The target is a pyrin domain-containing protein from the damselfish family, Pomacentridae, and this sequence may be just one domain of it: MTTPKEILLRTLEELGKEEFDKFKWYLNQEGVLEDFKSIPKSRLEDANRVNTVDQMVQINGTTNAIKVTEKVLMKMNKIELVRKISRTIKECTGK

The starting design is a 66-residue minibinder: SELARTEARIARVERILRPLYDLAFNGAGKFAPLVAAAIETAYRRYDPLLDERDRLRRRLRRQGHQ

A model of the two together, with the target as the first chain:
Amino acid sequence: MTTPKEILLRTLEELGKEEFDKFKWYLNQEGVLEDFKSIPKSRLEDANRVNTVDQMVQINGTTNAIKVTEKVLMKMNKIELVRKISRTIKECTGK
Amino acid sequence: SELARTEARIARVERILRPLYDLAFNGAGKFAPLVAAAIETAYRRYDPLLDERDRLRRRLRRQGHQ
Repeated sequence: MTTPKEILLRTLEELGKEEFDKFKWYLNQEGVLEDFKSIPKSRLEDANRVNTVDQMVQINGTTNAIKVTEKVLMKMNKIELVRKISRTIKECTGK
Repeated sequence: SELARTEARIARVERILRPLYDLAFNGAGKFAPLVAAAIETAYRRYDPLLDERDRLRRRLRRQGHQ
């Protein structure tokens, strides 16, 4: 059974190095995430994709980690990847 | 080319999806079901175009256009 953390990890693995660094930059930005908690730079510095997923879930919770990921990816114009997340979540939860 | 036309159609659907996602993320209030329905409608056009793009890419790779 694929967990939400695994779905998020696979999503971040679609990003190249520069894109992943930009994704982490957005996670630290105040105001961009509005209703979600930003992640302090110290928690993201040198964080790999696994660590980053863990930080998103720890700080915002699983449901909000998914929403944060979708919002940041939309800021990065990764619309296809957002659709893939939505589809995979629906398939794994039956919703 | 056929691939380029498909990618242009994908881009057109994406221009519709972006403002819908912005509304969904910023709270659509009582309009949330309508925004969700509009996104689902756009997906019905989006998903086949993505599949067609992937099919065309595979065909071009077999023809040696790497």

All structures and outcomes here are inferred from computational predictions, and none is measured.

Two binder helices meet a mostly helical patch of the target. On helix 1, E14 and L17 rest against the target's I79, R18 hydrogen-bonds to its loop residue N77, Y21 lies on its M74 and V82, and F25 covers its E70, K71 and M74. On helix 2, Y43, Y46, D47, L50 and R53 gather around the target's I79, E80 and R83. Each change is made to the binder and judged against the incumbent, the best design so far.

Is Y46Q deleterious to binding? Yes, severely so in the prediction. The binder's tyrosine on helix 2 packs against the target's I79, E80 and R83 and hydrogen-bonds to the backbone of E80. With glutamine, the complex cannot be modelled with confidence. An amide can form hydrogen bonds, but it probably cannot replace a broad ring spanning three residues.

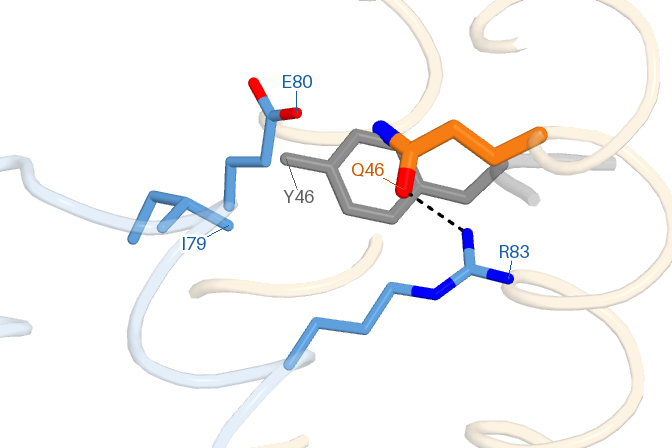
Y46Q beside the target's I79, E80 and R83, with the old side chain gray, the new one orange and the target's residues blue. Dashes in these pictures mark polar contacts in a single prediction; a bond that most other predictions lack is treated as absent in the text.

Would you expect Y46N to help the binder engage the target? No, it should hinder engagement greatly. Asparagine is shorter than glutamine and offers even less surface to the target's I79, E80 and R83. Again no reliable pose emerges, which suggests that a small polar group leaves this site underfilled.

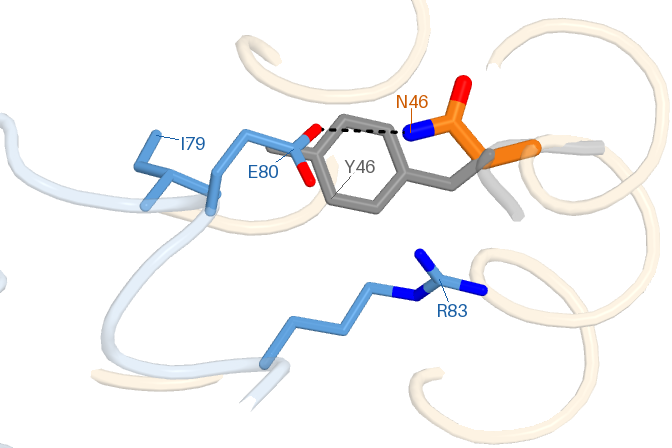
Y46N with the target's I79, E80 and R83.

With Y43D, is binding tightened or loosened? Loosened, by the look of the prediction. This helix 2 tyrosine lies against the target's R83, and the aspartate variant has no dependable placement. An acid might seem a natural partner for arginine, but arginine also packs well against aromatic rings, and that broad contact may be what counts here.

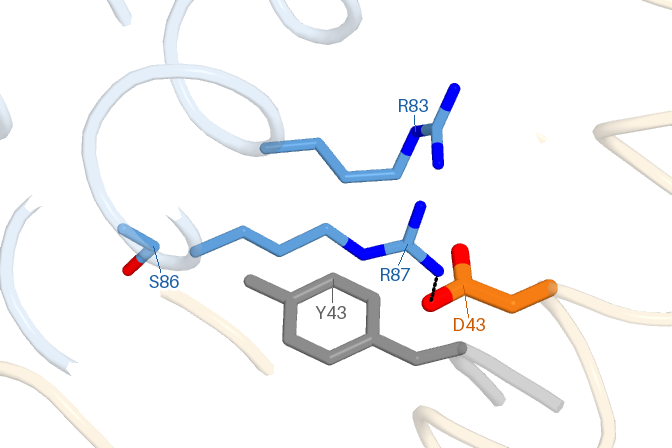
Y43D near the target's R83, S86 and R87.

Would E14I be a step backward? Yes, predicted binding worsens sharply. The binder's glutamate on helix 1 touches the target's I79, so a hydrophobic replacement sounds reasonable, yet it leaves the pose uncertain. That one original contact does not explain so large a loss.

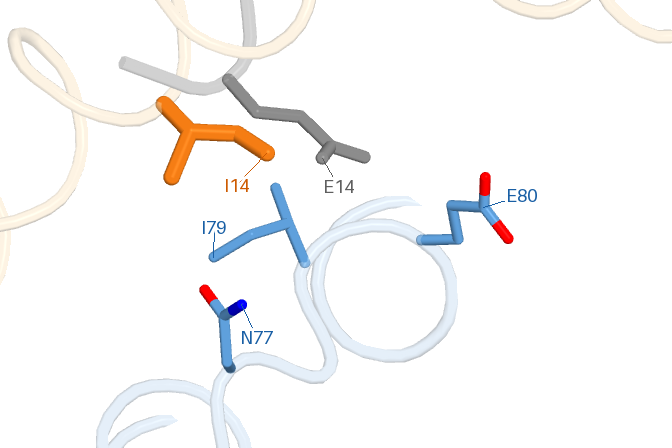
E14I near the target's N77, I79 and E80.

Would the Y46R variant be preferred over the incumbent? No, the incumbent is predicted to bind far better. Arginine is long and could in principle pair with the target's E80, but it would also bring positive charge near the target's R83. No trustworthy pose results, so length seems a poor substitute for the tyrosine ring.

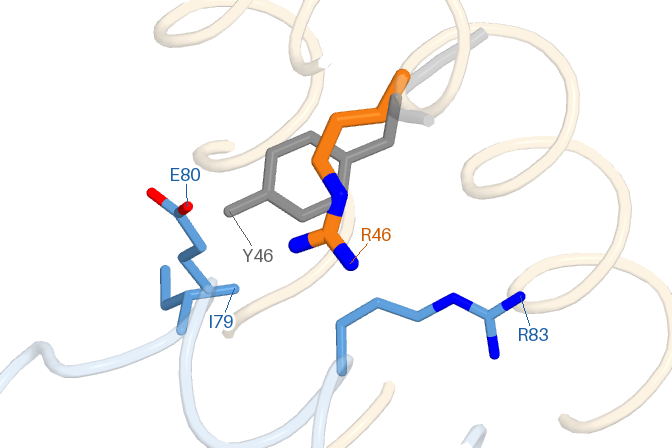
Y46R laid onto the earlier design's pose, with the target's I79, E80 and R83.

Could you tell me whether I16R improves affinity? Yes, predicted affinity improves. Neither isoleucine nor arginine at this helix 1 position makes a steady contact with the target, so contacts do not account for the gain. Arginine favors helices and tolerates solvent better, which may help indirectly. I16R is carried forward in the new incumbent.

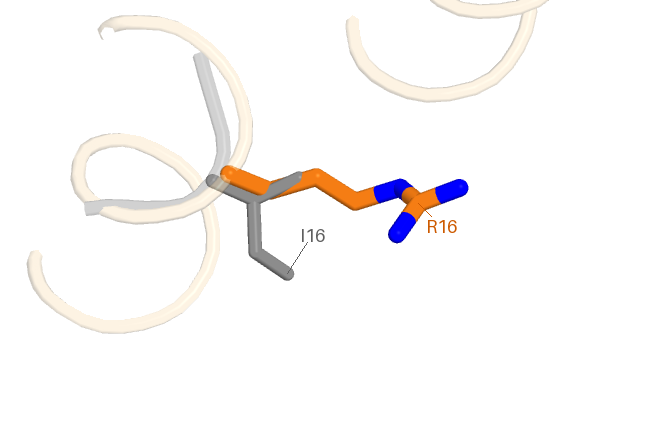
I16R, with no target residue close enough to be drawn.

Is R53E deleterious to binding? Yes, according to the prediction. The arginine on helix 2 forms a salt bridge with the target's E80, whereas glutamate sets one negative charge beside another, the likely cause of the loss. Helix 1 contacts shift too: E14 nears the target's E80, Y21 picks up its I79, and F25 trades its E70 and M74 for K75.

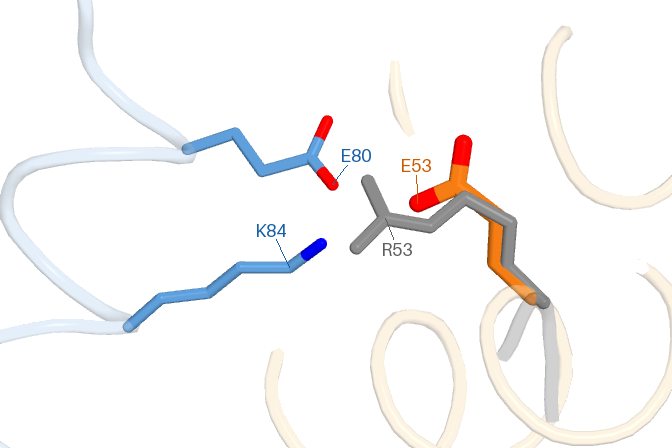
R53E with the target's E80 and K84, the old binder laid onto the new pose.

Would you expect L50T to help engagement? No, it should hinder it. Leucine on helix 2 packs against the target's E80, which the shorter threonine only grazes, and the binder's Y46 loses contact with the target's I79. Even a charged residue like glutamate has a hydrocarbon stem, and leucine appears to have the reach to cover it.

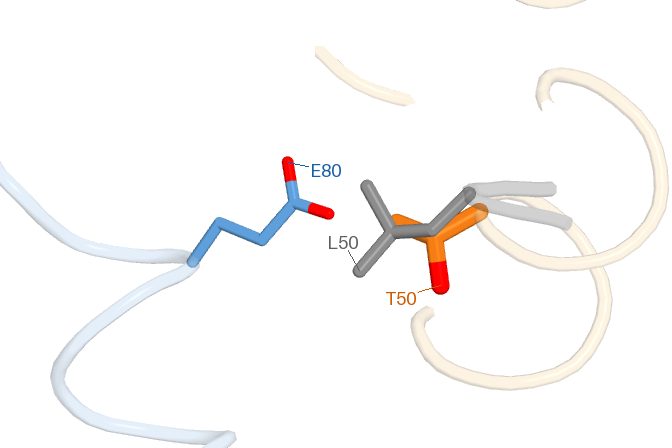
L50T beside the target's E80.

Does Y46F tighten binding or loosen it? It loosens it, judging by the model. Phenylalanine still packs on the target's I79, E80 and R83, but without the hydroxyl, the hydrogen bond to the E80 backbone is gone. Helix 1 contacts rearrange just as they do with R53E. The loss is smaller than with the other replacements at this position, suggesting that the ring does much of the work and the hydroxyl adds to it.

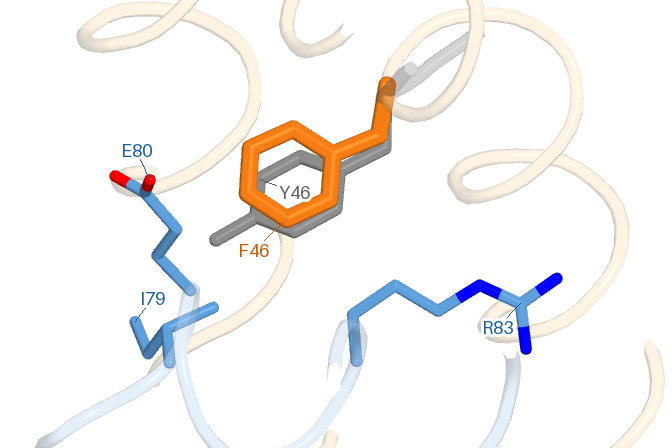
Y46F with the target's I79, E80 and R83.

Would D47E be a step backward? Yes, a large one in predicted binding. In the incumbent, this helix 2 aspartate forms salt bridges with the target's R83 and R87. Glutamate keeps the charge and adds just one methylene, yet the binder can no longer be placed with confidence. The two arginines may need the carboxylate at a particular distance from the helix.

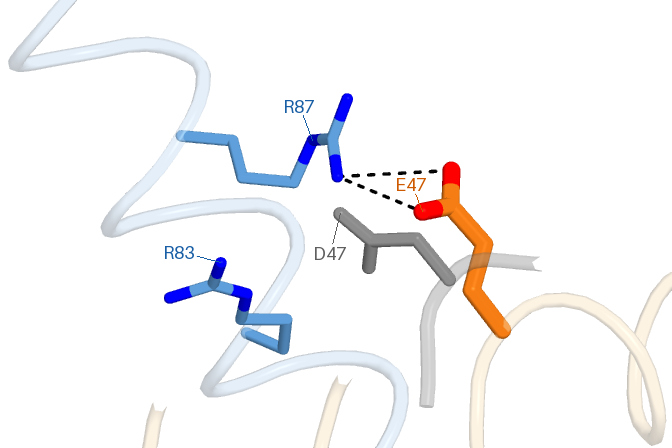
D47E with the target's R83 and R87.

Would Y46Q be preferred over the incumbent now that I16R is present? No, the incumbent is expected to bind far better. The tyrosine's packing and hydrogen bond once more give way to an uncertain pose. Whatever R16 contributes, it does not appear to compensate for losing them.

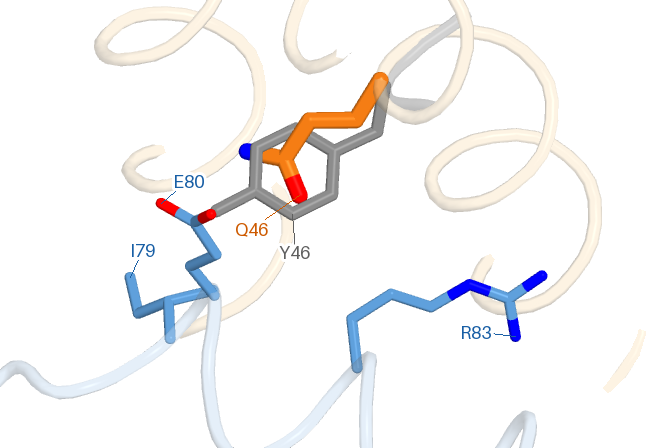
Y46Q in the I16R background, laid onto the earlier design's pose, with the target's I79, E80 and R83.

Can you say whether L50D improves affinity? No, predicted affinity drops steeply. Leucine's contact with the target's E80 is replaced by no convincing pose at all. Like threonine, aspartate is short, and it would also put a negative charge near E80, which may be why it fares worse still.

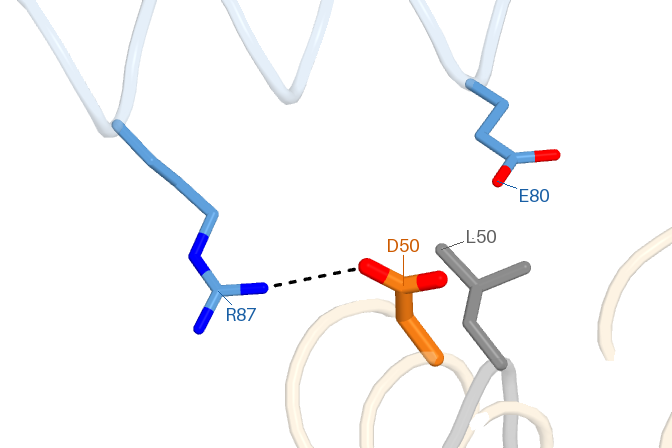
L50D near the target's E80 and R87.

Is A24K deleterious to binding? No, it is predicted to be advantageous. Alanine on helix 1 has no steady contact with the target, while lysine reaches the target's E70 and forms a salt bridge. The gain plausibly comes from giving that acid a partner beside the patch the binder's F25 already covers. A24K joins I16R in the incumbent.

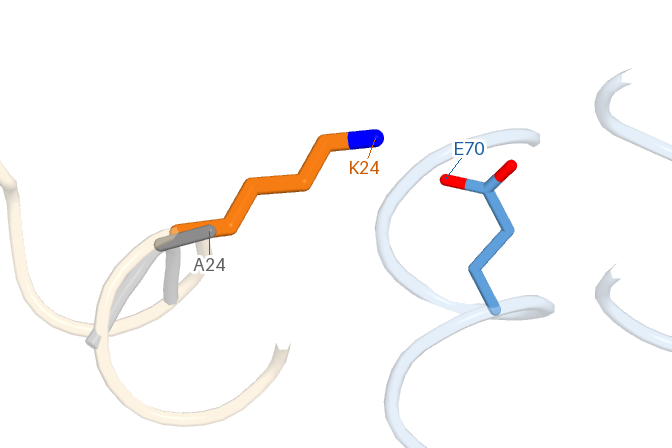
A24K with the target's E70.

Would you expect P19A to help engagement? Yes, it should help. Neither residue steadily touches the target, but proline lacks a backbone amide hydrogen and tends to bend helices, so alanine may let helix 1 settle more favorably. The binder's R18 now packs on the target's M74, and its F25 reaches the target's loop residue L33. The binder's E14 also nears the like-charged E80 of the target, which does not cancel the gain. P19A is carried forward.

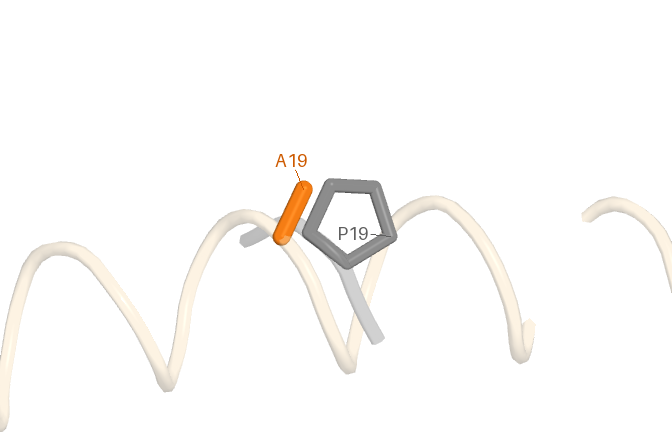
P19A, with no target residue near enough to be drawn.

With D47W, is binding tightened or loosened? Greatly loosened, by the look of the prediction. Tryptophan cannot make the aspartate's salt bridges to the target's R83 and R87, and no credible pose is found. Rings can pair well with arginine, but this result and D47E together suggest that the position needs both negative charge and small size.

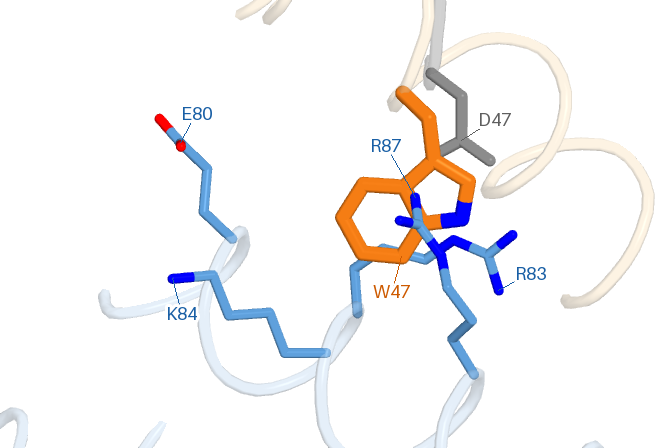
D47W laid onto the earlier design's pose, with the target's E80, R83, K84 and R87.

Would Y43V be a step backward? Yes, predicted binding worsens a great deal. The incumbent's tyrosine packs on the target's R83 and S86, and valine keeps only R83. Two salt bridges also vanish, from the binder's K24 to the target's E70 and from the binder's E40 to the target's K90. With both aspartate and valine falling short, the large ring may be helping to seat the whole binder.

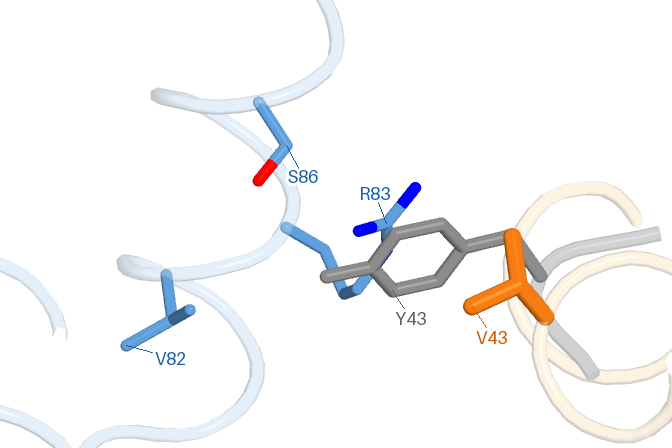
Y43V with the target's V82, R83 and S86.

The best design overall carries I16R, P19A and A24K: SELARTEARIARVERRLRALYDLKFNGAGKFAPLVAAAIETAYRRYDPLLDERDRLRRRLRRQGHQ

It is predicted to bind far better than the starting design, and its interface is modelled with confidence.

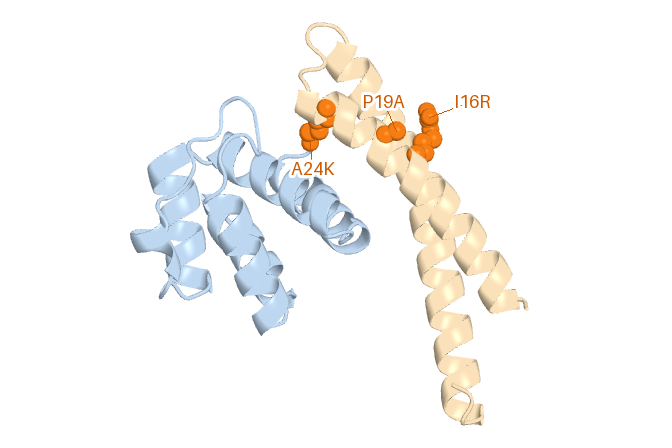
The whole final complex, with the target pale blue, the binder pale orange and the side chains that differ from the start as orange spheres.

What does this target want from a binder? The predictions favor a closely fitted helix 2 around the target's I79, E80 and R83. That means tyrosine at binder position 46, with both ring and hydroxyl, and another tyrosine at 43 across the target's R83 and S86. It also means a short acid, D47, for the target's R83 and R87, with hydrophobic L50 and positive R53 at the target's E80.

On helix 1, the predictions favor keeping E14 by the target's I79, lysine at 24 to pair with the target's E70, and helix-friendly arginine and alanine at 16 and 19, neither in steady contact. The binder's R18, Y21 and F25 all meet the target's M74, and its E40 pairs with the target's K90, though no variant tests these four.

The predictions argue against replacing either helix 2 tyrosine with a non-aromatic residue, enlarging D47, shortening L50, putting isoleucine at 14, or placing acids at 50 or 53, where they face the target's E80.